# Substitutions in a nanobody designed against RepB

The target, a RepB family plasmid replication initiator protein from Gammaproteobacteria (possibly one domain of it): MFNEHLPPLLYQLKQFIKYNLEHVKSFKNKYSMRVYEWLLKELTQRKTNKANVKISIDDFKFMLMLENNYHEYKLLNHWVLKPIAKDLNTYSNMNISIEKYGRPADSLVFQCELENQ

The starting nanobody: QVQLVESGGGLVQPRGSLRLSCAASGFTSSILIMSWYRQAPGKEREMVSTILIELGPTNYSDSVKGRFTISRDNAKNTVYLHMNSLKPEDTAVYYCNAASDLISPWGQGTQVTVSS

This is the structural model for those sequences.
Amino acid sequence: MFNEHLPPLLYQLKQFIKYNLEHVKSFKNKYSMRVYEWLLKELTQRKTNKANVKISIDDFKFMLMLENNYHEYKLLNHWVLKPIAKDLNTYSNMNISIEKYGRPADSLVFQCELENQ
Amino acid sequence: QVQLVESGGGLVQPRGSLRLSCAASGFTSSILIMSWYRQAPGKEREMVSTILIELGPTNYSDSVKGRFTISRDNAKNTVYLHMNSLKPEDTAVYYCNAASDLISPWGQGTQVTVSS
């Protein structure tokens, strides 16, 4: 029996990603897999290969268990955001760019596109 | 009211071919992922193939890559599993799964038997 605590869509999406290992095996940053899963879920739910996905910086850090780290945007960008973008753009079928939003920055916009096979 | 109906199973000789169908009905929200799983006697159910319905990407377990192809009918909530070069180890009950945001029901399964 599968893990009954996962939402149905997320479980099937994780199974899909598991068997597409060539995209994710080469990731060098430990947060890249979770961000790839999150963005693939967003694209799947929106039924599109291309979207702008907005998330608050607080929610983003919560997703990655970073609530107590990288309190300045420059540090978050240098140590987390840029490495994630490099991983996804280099080793996956998803192309992304990440922009800060707000003055001062309180949100991120992930512009993402999934390549067709 | 929600139904997944598999069909197309049967007895086939090694190196033979078979096409399974899974027709989905009664969903109130969009089907986002459809998958084929299989379970042989005494074994755990394992993923065979998955398709992200609207996005298009497909995936396969290593044991079936190059032999099986998943496809969908764009006009219907139906997916197919085209099975070629069948082996005795492909013998199993094949189950269809369809996932929306809210539910991910299973079909009752269709038996595929590859005789030696």
């Amino acid at each position: 029996m599968f893990n009954e605590h996962l939402p149905p869509l997320l479980y099937q999406l994780k199974q899909f990603i598991k068997y597409n290992l060539e995209h994710v095996k080469s990731f060098k940053n430990k947060y890249s897999m979770r961000v790839y899963e999150w963005l693939l879920k967003e694209l799947t739910q929106r039924k599109t290969n291309k979207a702008n996905v907005k998330i608050s910086i607080d929610d983003f850090k919560f997703m990655l268990m970073l609530e107590n780290n990288y309190h300045e945007y420059k540090l978050l960008n240098h140590w987390v955001l840029k490495p994630i973008a490099k991983d996804l753009n280099t080793y996956s079928n998803m192309n992304i760019s990440i922009e800060k939003y707000g003055r001062p920055a309180d949100s991120l916009v992930f512009q993402c596109e999934l390549e067709n096979q | 009211q929600v139904q997944l109906v598999e069909s197309g199973g049967g007895l086939v000789q090694p190196r033979g071919s078979l096409r399974l169908s899974c027709a989905a009905s009664g969903f109130t929200s969009s089907i986002l992922i459809m998958s084929w799983y299989r379970q042989a006697p005494g074994k755990e159910r394992e993923m065979v193939s998955t398709i992200l319905i609207e996005l298009g990407p497909t995936n396969y377990s290593d044991s079936v890559k190059g032999r099986f192809t998943i496809s969908r009918d764009n006009a219907k909530n139906t997916v197919y599993l085209h099975m070629n070069s069948l082996k005795p180890e492909d013998t199993a009950v094949y189950y269809c799964n369809a996932a929306s945001d809210l539910i991910s029901p299973w079909g009752q399964g269709t038996q595929v038997t590859v005789s030696s």

The site is largely helical, running from the target's Pro8 to Asn20, with a second patch around Leu43 to Asn49 and nearby Leu114. The nanobody meets it with all three CDR loops and part of its framework. Numbering is sequential along each chain and follows no antibody scheme.

All structures and effects here are computed, with each outcome decided by a prediction and none by an experiment. Each candidate is made from the best design so far and compared with it.

## T50I + L52N + L102S

T50I + L52N + L102S scores below the starting design. The binder's Thr50 and Leu52, in CDR2, both rest against the target's Phe16, while its Leu102 only grazes Pro8. The candidate has no reliable pose, but polar asparagine may be a poor partner for an aromatic ring.

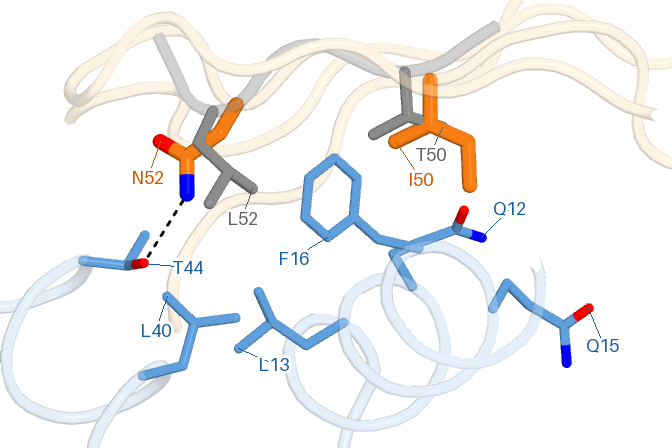
L52N and T50I near the target's Leu13, Phe16 and Leu40, with old side chains gray, new ones orange and target residues blue. In every panel, a dashed line is a polar contact in that particular model; some don't hold up in repeat predictions, and the text doesn't count them.

## S100M + I103G + S104I

Predicted affinity falls sharply with S100M + I103G + S104I. In CDR3, the binder's Ser104 lies against the target's Pro8, while positions 100 and 103 make only glancing contacts. Two small serines become bulky and glycine adds flexibility, which might reshape the loop, though the binding mode is too uncertain to tell.

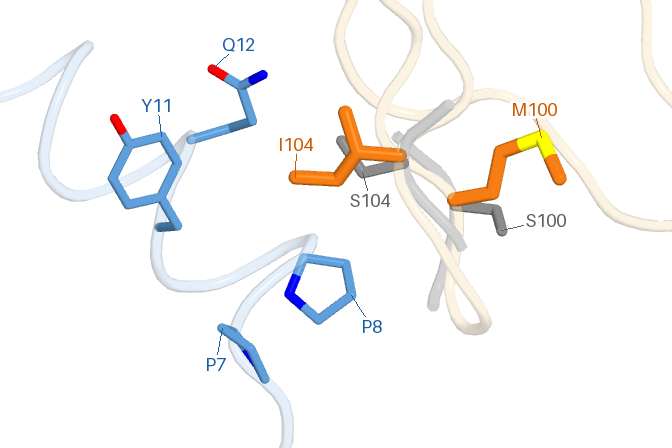
S104I and S100M near the target's Pro8, Tyr11 and Gln12.

## L32D + L52H + S104I

L32D + L52H + S104I brings a large predicted loss. The binder's Leu32, in CDR1, sits against the target's Leu9 and Lys47. Aspartate could pair with lysine but offers little to leucine. With the binder's contacts to Phe16 and Pro8 also altered and no dependable pose, the cause stays open.

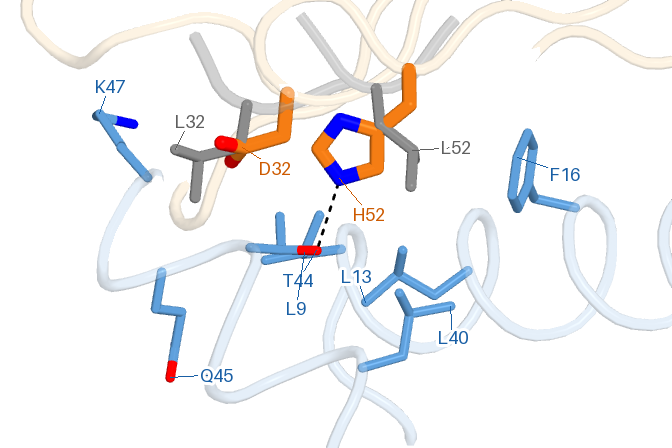
L32D and L52H near the target's Leu9, Phe16 and Lys47.

## S30G + L32I + I33L

S30G + L32I + I33L is expected to hurt badly. Glycine removes the hydroxyl of the binder's Ser30, which hydrogen-bonds to the target's Lys47. The other substitutions keep their hydrophobicity but shift their branching beside the target's Leu9. Shape may therefore matter, although the candidate cannot be placed with confidence.

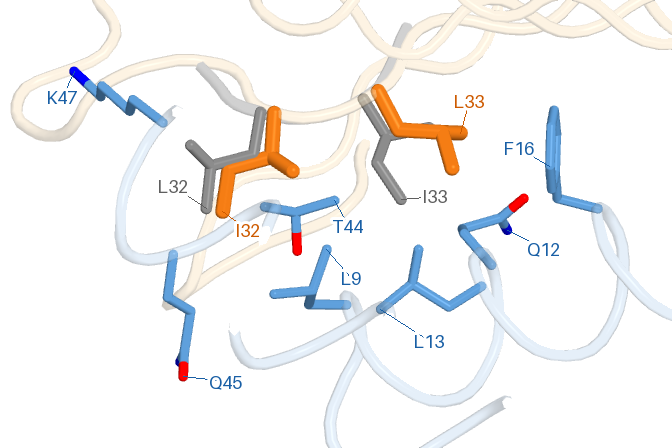
I33L and L32I near the target's Leu9, Leu13 and Lys47.

## T50R + L52G + N97R

The predicted effect of T50R + L52G + N97R is negative. Both binder contacts with the target's Phe16 are changed, as is the binder's Asn97, which hydrogen-bonds to Gln12. Two long, charged arginines may be hard to accommodate here, but no trustworthy pose shows where they go.

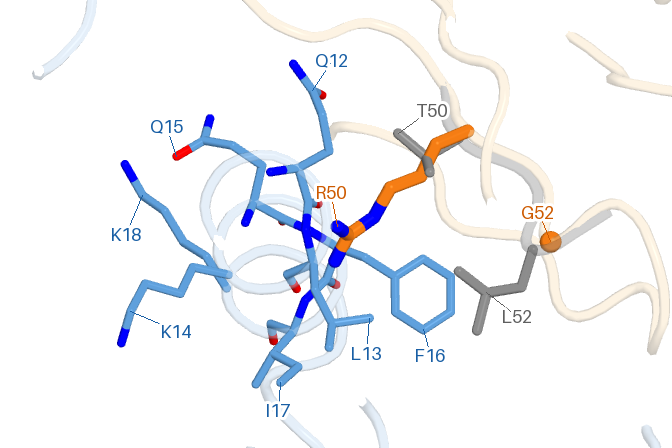
T50R and L52G near the target's Gln12, Gln15 and Phe16, with the candidate laid onto the earlier design's pose.

## E54Q + D101S + I103Y

E54Q + D101S + I103Y scores about level with the starting design, which stays the best design so far. The binder's Gln54 keeps glutamate's contact with the target's Lys47, and its Tyr103 skims Pro8 as isoleucine did. Hydrogen bonds from binder positions 101 and 97 to the target's Gln45 and Gln12 disappear, while the binder's Leu32 gains Thr44. Those bonds seem dispensable, unless other changes offset them.

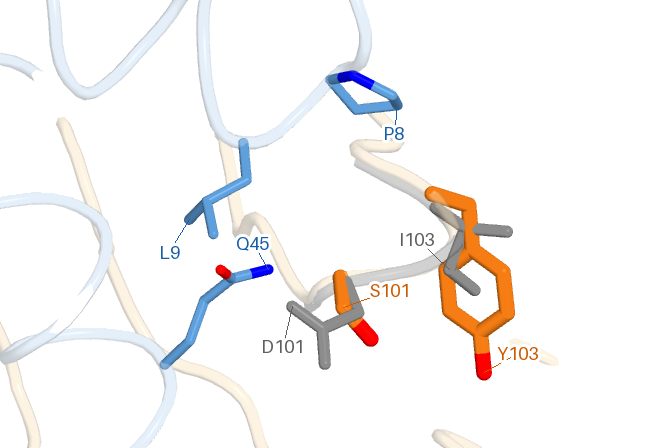
D101S and I103Y near the target's Pro8, Leu9 and Gln45.

## T58H + S100R + L102V

T58H + S100R + L102V scores far below the starting design. The three original binder residues only brush the target, near Phe16, Leu9 and Pro8 respectively. No convincing pose emerges, and such light contacts do not explain the loss.

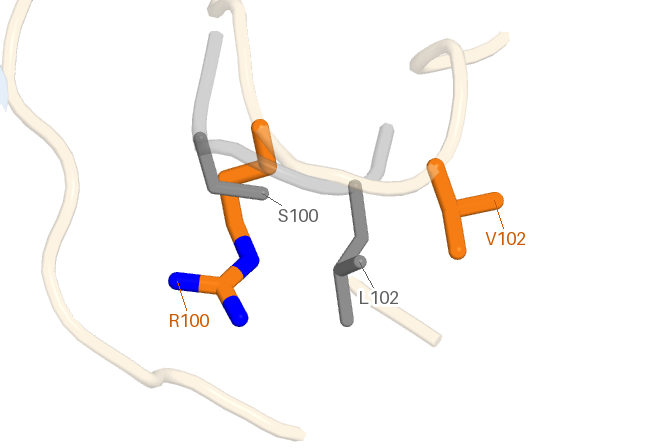
L102V and S100R, with the candidate laid onto the earlier design's pose and no target residue close enough to draw.

## S30G + L32F + T58I

With S30G + L32F + T58I, predicted affinity falls steeply. The binder again loses the serine that bonds to the target's Lys47, and a rigid ring replaces the leucine beside Leu9. Either could disturb CDR1, but the pose is unresolved and the peripheral T58I may contribute.

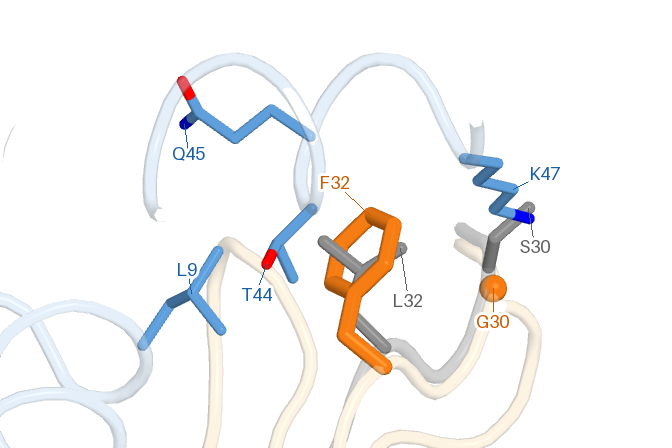
L32F and S30G near the target's Leu9, Thr44 and Lys47.

## E54Q + N59G

E54Q + N59G gives a predicted gain and becomes the best design so far. The binder's Asn59 lay against the target's Phe16, Tyr19 and Asn20, hydrogen-bonding to the backbone of the first two. Glycine gives up nearly all of this. Yet the binder's Met47 now reaches the target's Gln15 and its Leu32 reaches Thr44, while Gln54 stays against Lys47.

Removing a side chain may let the surfaces settle together. Since E54Q also appeared in a neutral candidate, N59G is the likelier contributor, but neither is tested alone.

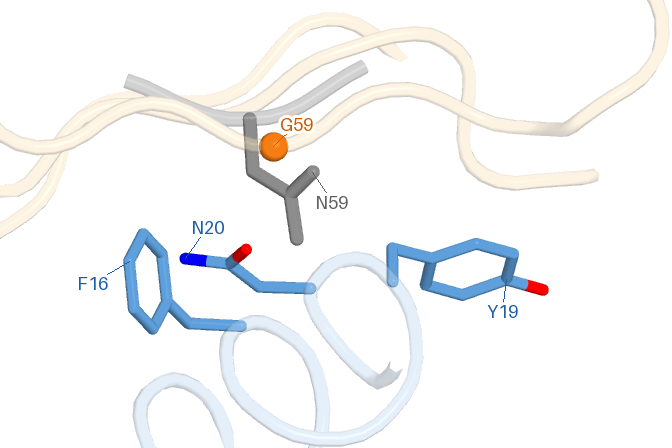
N59G near the target's Phe16, Tyr19 and Asn20.

## L32N + L52I + S104T

L32N + L52I + S104T scores well below the best design so far. The binder's Leu32 now spans the target's Leu9, Thr44 and Lys47, which shorter, polar asparagine would probably cover poorly. The other substitutions add branching near the binder's backbone, opposite Phe16 and Pro8. The modelled complex is too uncertain to separate these effects.

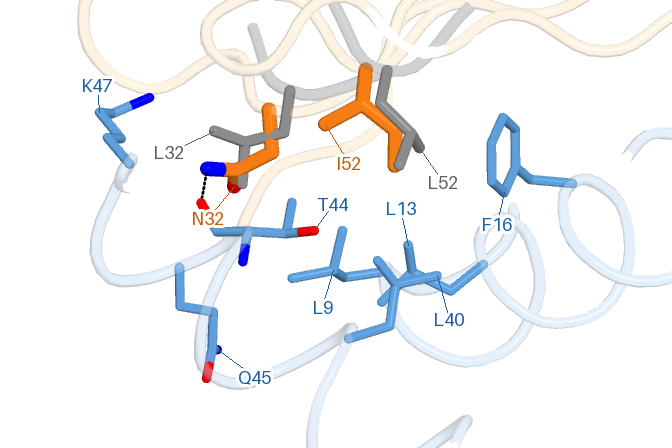
L32N and L52I near the target's Leu9, Phe16 and Thr44.

## I33L + Q54A + L55P

The predicted effect of I33L + Q54A + L55P is strongly negative. The binder's Leu55, in CDR2, fills a pocket formed by the target's Leu43, Thr44, Lys47, Thr48, Asn49 and Leu114. Proline retains only Leu114, so emptying this pocket is a plausible cause. The binder's Leu33 also loses the target's Leu9, and several neighbouring contacts go, although Ala54 still meets Lys47.

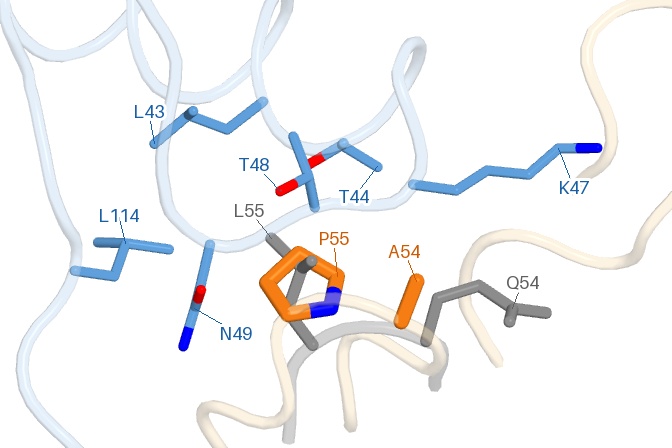
L55P and Q54A near the target's Leu43, Lys47, Asn49 and Leu114.

## G56N + L102V

G56N + L102V is expected to hurt. Binder position 56 has no consistent target contact before or after, and position 102 still just grazes Pro8. The effect looks indirect: the binder's Tyr60 gains a backbone hydrogen bond to the target's Asn20, but its Ile33 loses Leu9 and Leu13, and its Leu32 loses Thr44.

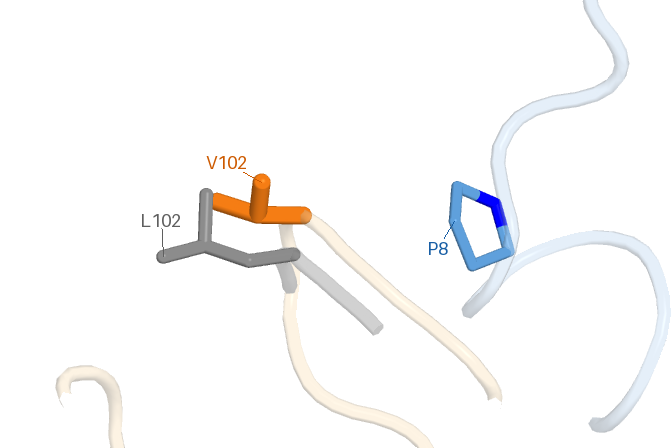
L102V beside the target's Pro8.

## I33M + G56N + P57L

Predicted affinity rises with I33M + G56N + P57L, and all three substitutions are carried forward. The binder's Met33 keeps isoleucine's contacts with the target's Leu9, Gln12 and Leu13. Its Leu57 holds Phe16 but gives up proline's contact with Leu114, and Asn56 still has no regular partner.

Elsewhere, the binder's Leu52 shifts from the target's Phe16 to Leu13, Met47 gains Phe16, and Glu46 replaces Ser61 against Tyr19. The binder's Ser30 loses its packing against Lys47. Flexible methionine and a loop freed of proline may permit this rearrangement, though the gain belongs to the group.

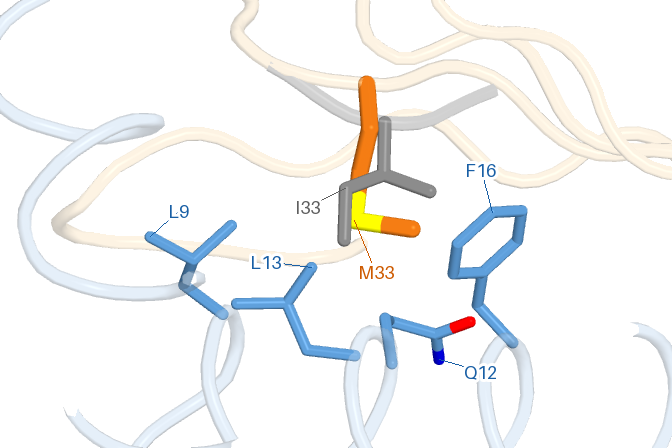
I33M near the target's Leu9, Gln12, Leu13 and Phe16.

## L32Y + T58E + G59A

L32Y + T58E + G59A produces a large predicted loss. The binder's Tyr32 adds the target's Gln45 to leucine's contacts, Ala59 presses on Phe16, and Glu58 remains peripheral. However, the binder's Met47 loses Gln15 and Phe16, and its Glu46 loses Tyr19. The added bulk may push the framework away from the helix, outweighing the new contacts.

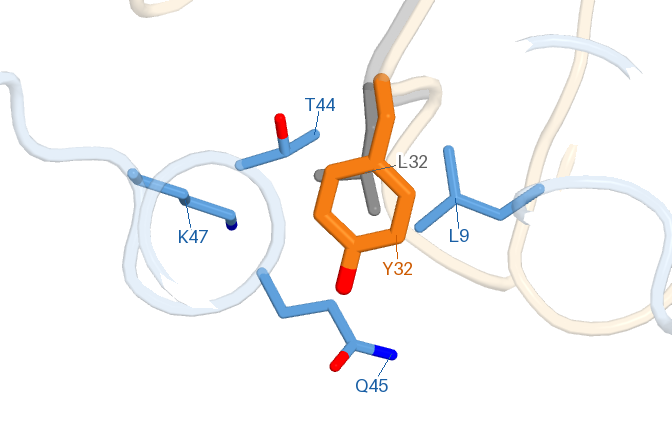
L32Y near the target's Leu9, Thr44, Gln45 and Lys47.

## M33L + L55S + G59Y

M33L + L55S + G59Y scores far below the best design so far, and its pose is unreliable. Serine is probably too small and polar for the pocket by the target's Leu43 and Leu114. Tyrosine may crowd Phe16 where glycine left room, and M33L reshapes the binder's contact with Leu9 and Leu13.

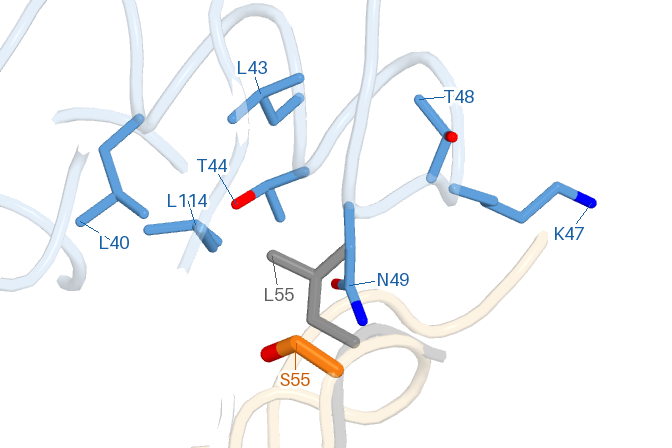
L55S near the target's Leu43, Thr44, Asn49 and Leu114.

## L55W + L57N + D101E

A steep predicted loss follows L55W + L57N + D101E, with no credible binding mode. Tryptophan may overfill the pocket that holds the binder's Leu55. Asparagine puts a polar group by the target's Phe16, and glutamate lengthens the binder side chain that bonds to Gln45.

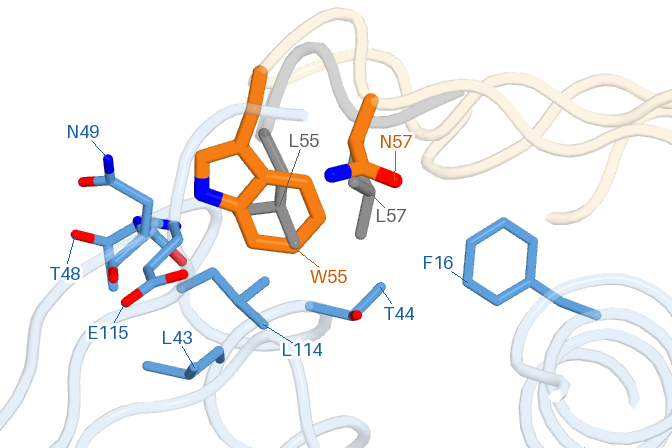
L55W and L57N near the target's Phe16, Leu43 and Leu114.

## L55T + A99W + D101S

L55T + A99W + D101S is expected to hurt greatly and leaves the pose in doubt. Threonine may reach too little of the target's Leu43 pocket, while tryptophan adds bulk where the binder's Ala99 only skirts Leu9 and Gln12. D101S removes the carboxylate facing the target's Gln45, but was part of a neutral candidate earlier.

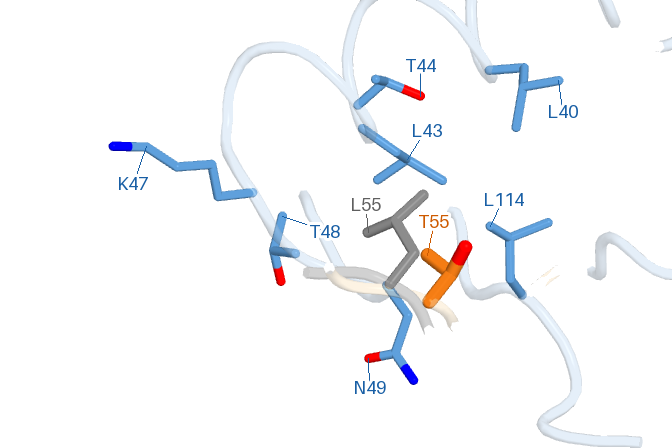
L55T near the target's Leu40, Leu43, Asn49 and Leu114.

## L57R + N97D

Predicted affinity falls a long way with L57R + N97D. Charges replace the binder's leucine against the target's Phe16 and its asparagine at the edge of Gln12. Shielding those charges from water could be costly, though no firm pose supports that inference.

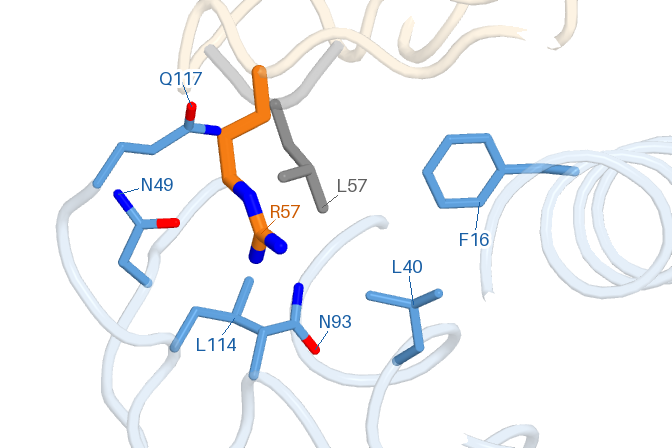
L57R near the target's Phe16, Leu40 and Leu114, with the candidate laid onto the earlier design's pose.

## S35H + S104T

For S35H + S104T, the predicted effect is very negative. The binder's Ser35 has no persistent target contact, and its Ser104 only brushes Pro8 and Gln12. The candidate finds no clear pose, and the contacts do not explain why.

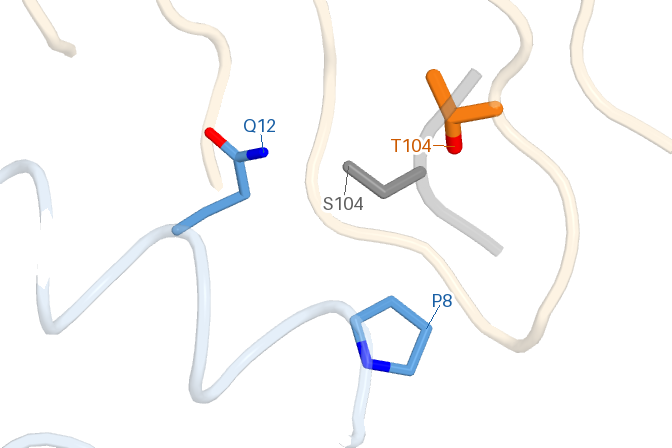
S104T near the target's Pro8 and Gln12, with the candidate laid onto the earlier design's pose.

## The resulting design

The best design overall carries I33M + E54Q + G56N + P57L + N59G. It scores far above the start, and its predicted interface is moderately confident.

Its sequence: QVQLVESGGGLVQPRGSLRLSCAASGFTSSILMMSWYRQAPGKEREMVSTILIQLNLTGYSDSVKGRFTISRDNAKNTVYLHMNSLKPEDTAVYYCNAASDLISPWGQGTQVTVSS

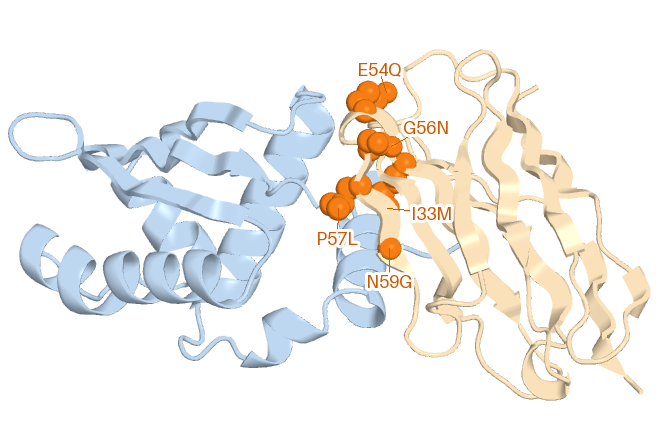
The whole final complex, with the target pale blue, the binder pale orange and side chains that differ from the start as orange spheres.

## What this target wants from a binder

The predictions favor medium-sized hydrophobic side chains at the core. The binder's Leu55 fills the pocket by the target's Leu43 and Leu114, with a backbone hydrogen bond to Asn49, and its Leu32 spans Leu9, Thr44 and Lys47. Every candidate replacing either leucine shows a large predicted loss, although each also carries other substitutions.

Along the target's helix, the favored arrangement has the binder's Met33 on Leu9, Gln12 and Leu13, its Leu52 on Leu13 and Leu40, and its Met47, Thr50 and Leu57 around Phe16. Glycine at binder position 59 appears to leave useful room, and uncharged glutamine suffices at 54.

Polar side chains complete the modelled interface: the binder's Ser30, Tyr37 and Asp101 hydrogen-bond to the target's Lys47, Gln12 and Gln45 respectively. The binder's Asp62 sits near the like-charged target Glu22, a possible weakness that remains untested.

The predictions argue against charged or strongly polar replacements for the core leucines, leucine at binder position 33, and added bulk at 59 or 104. They favor a close overall fit, which an extra contact or hydrogen bond does not guarantee.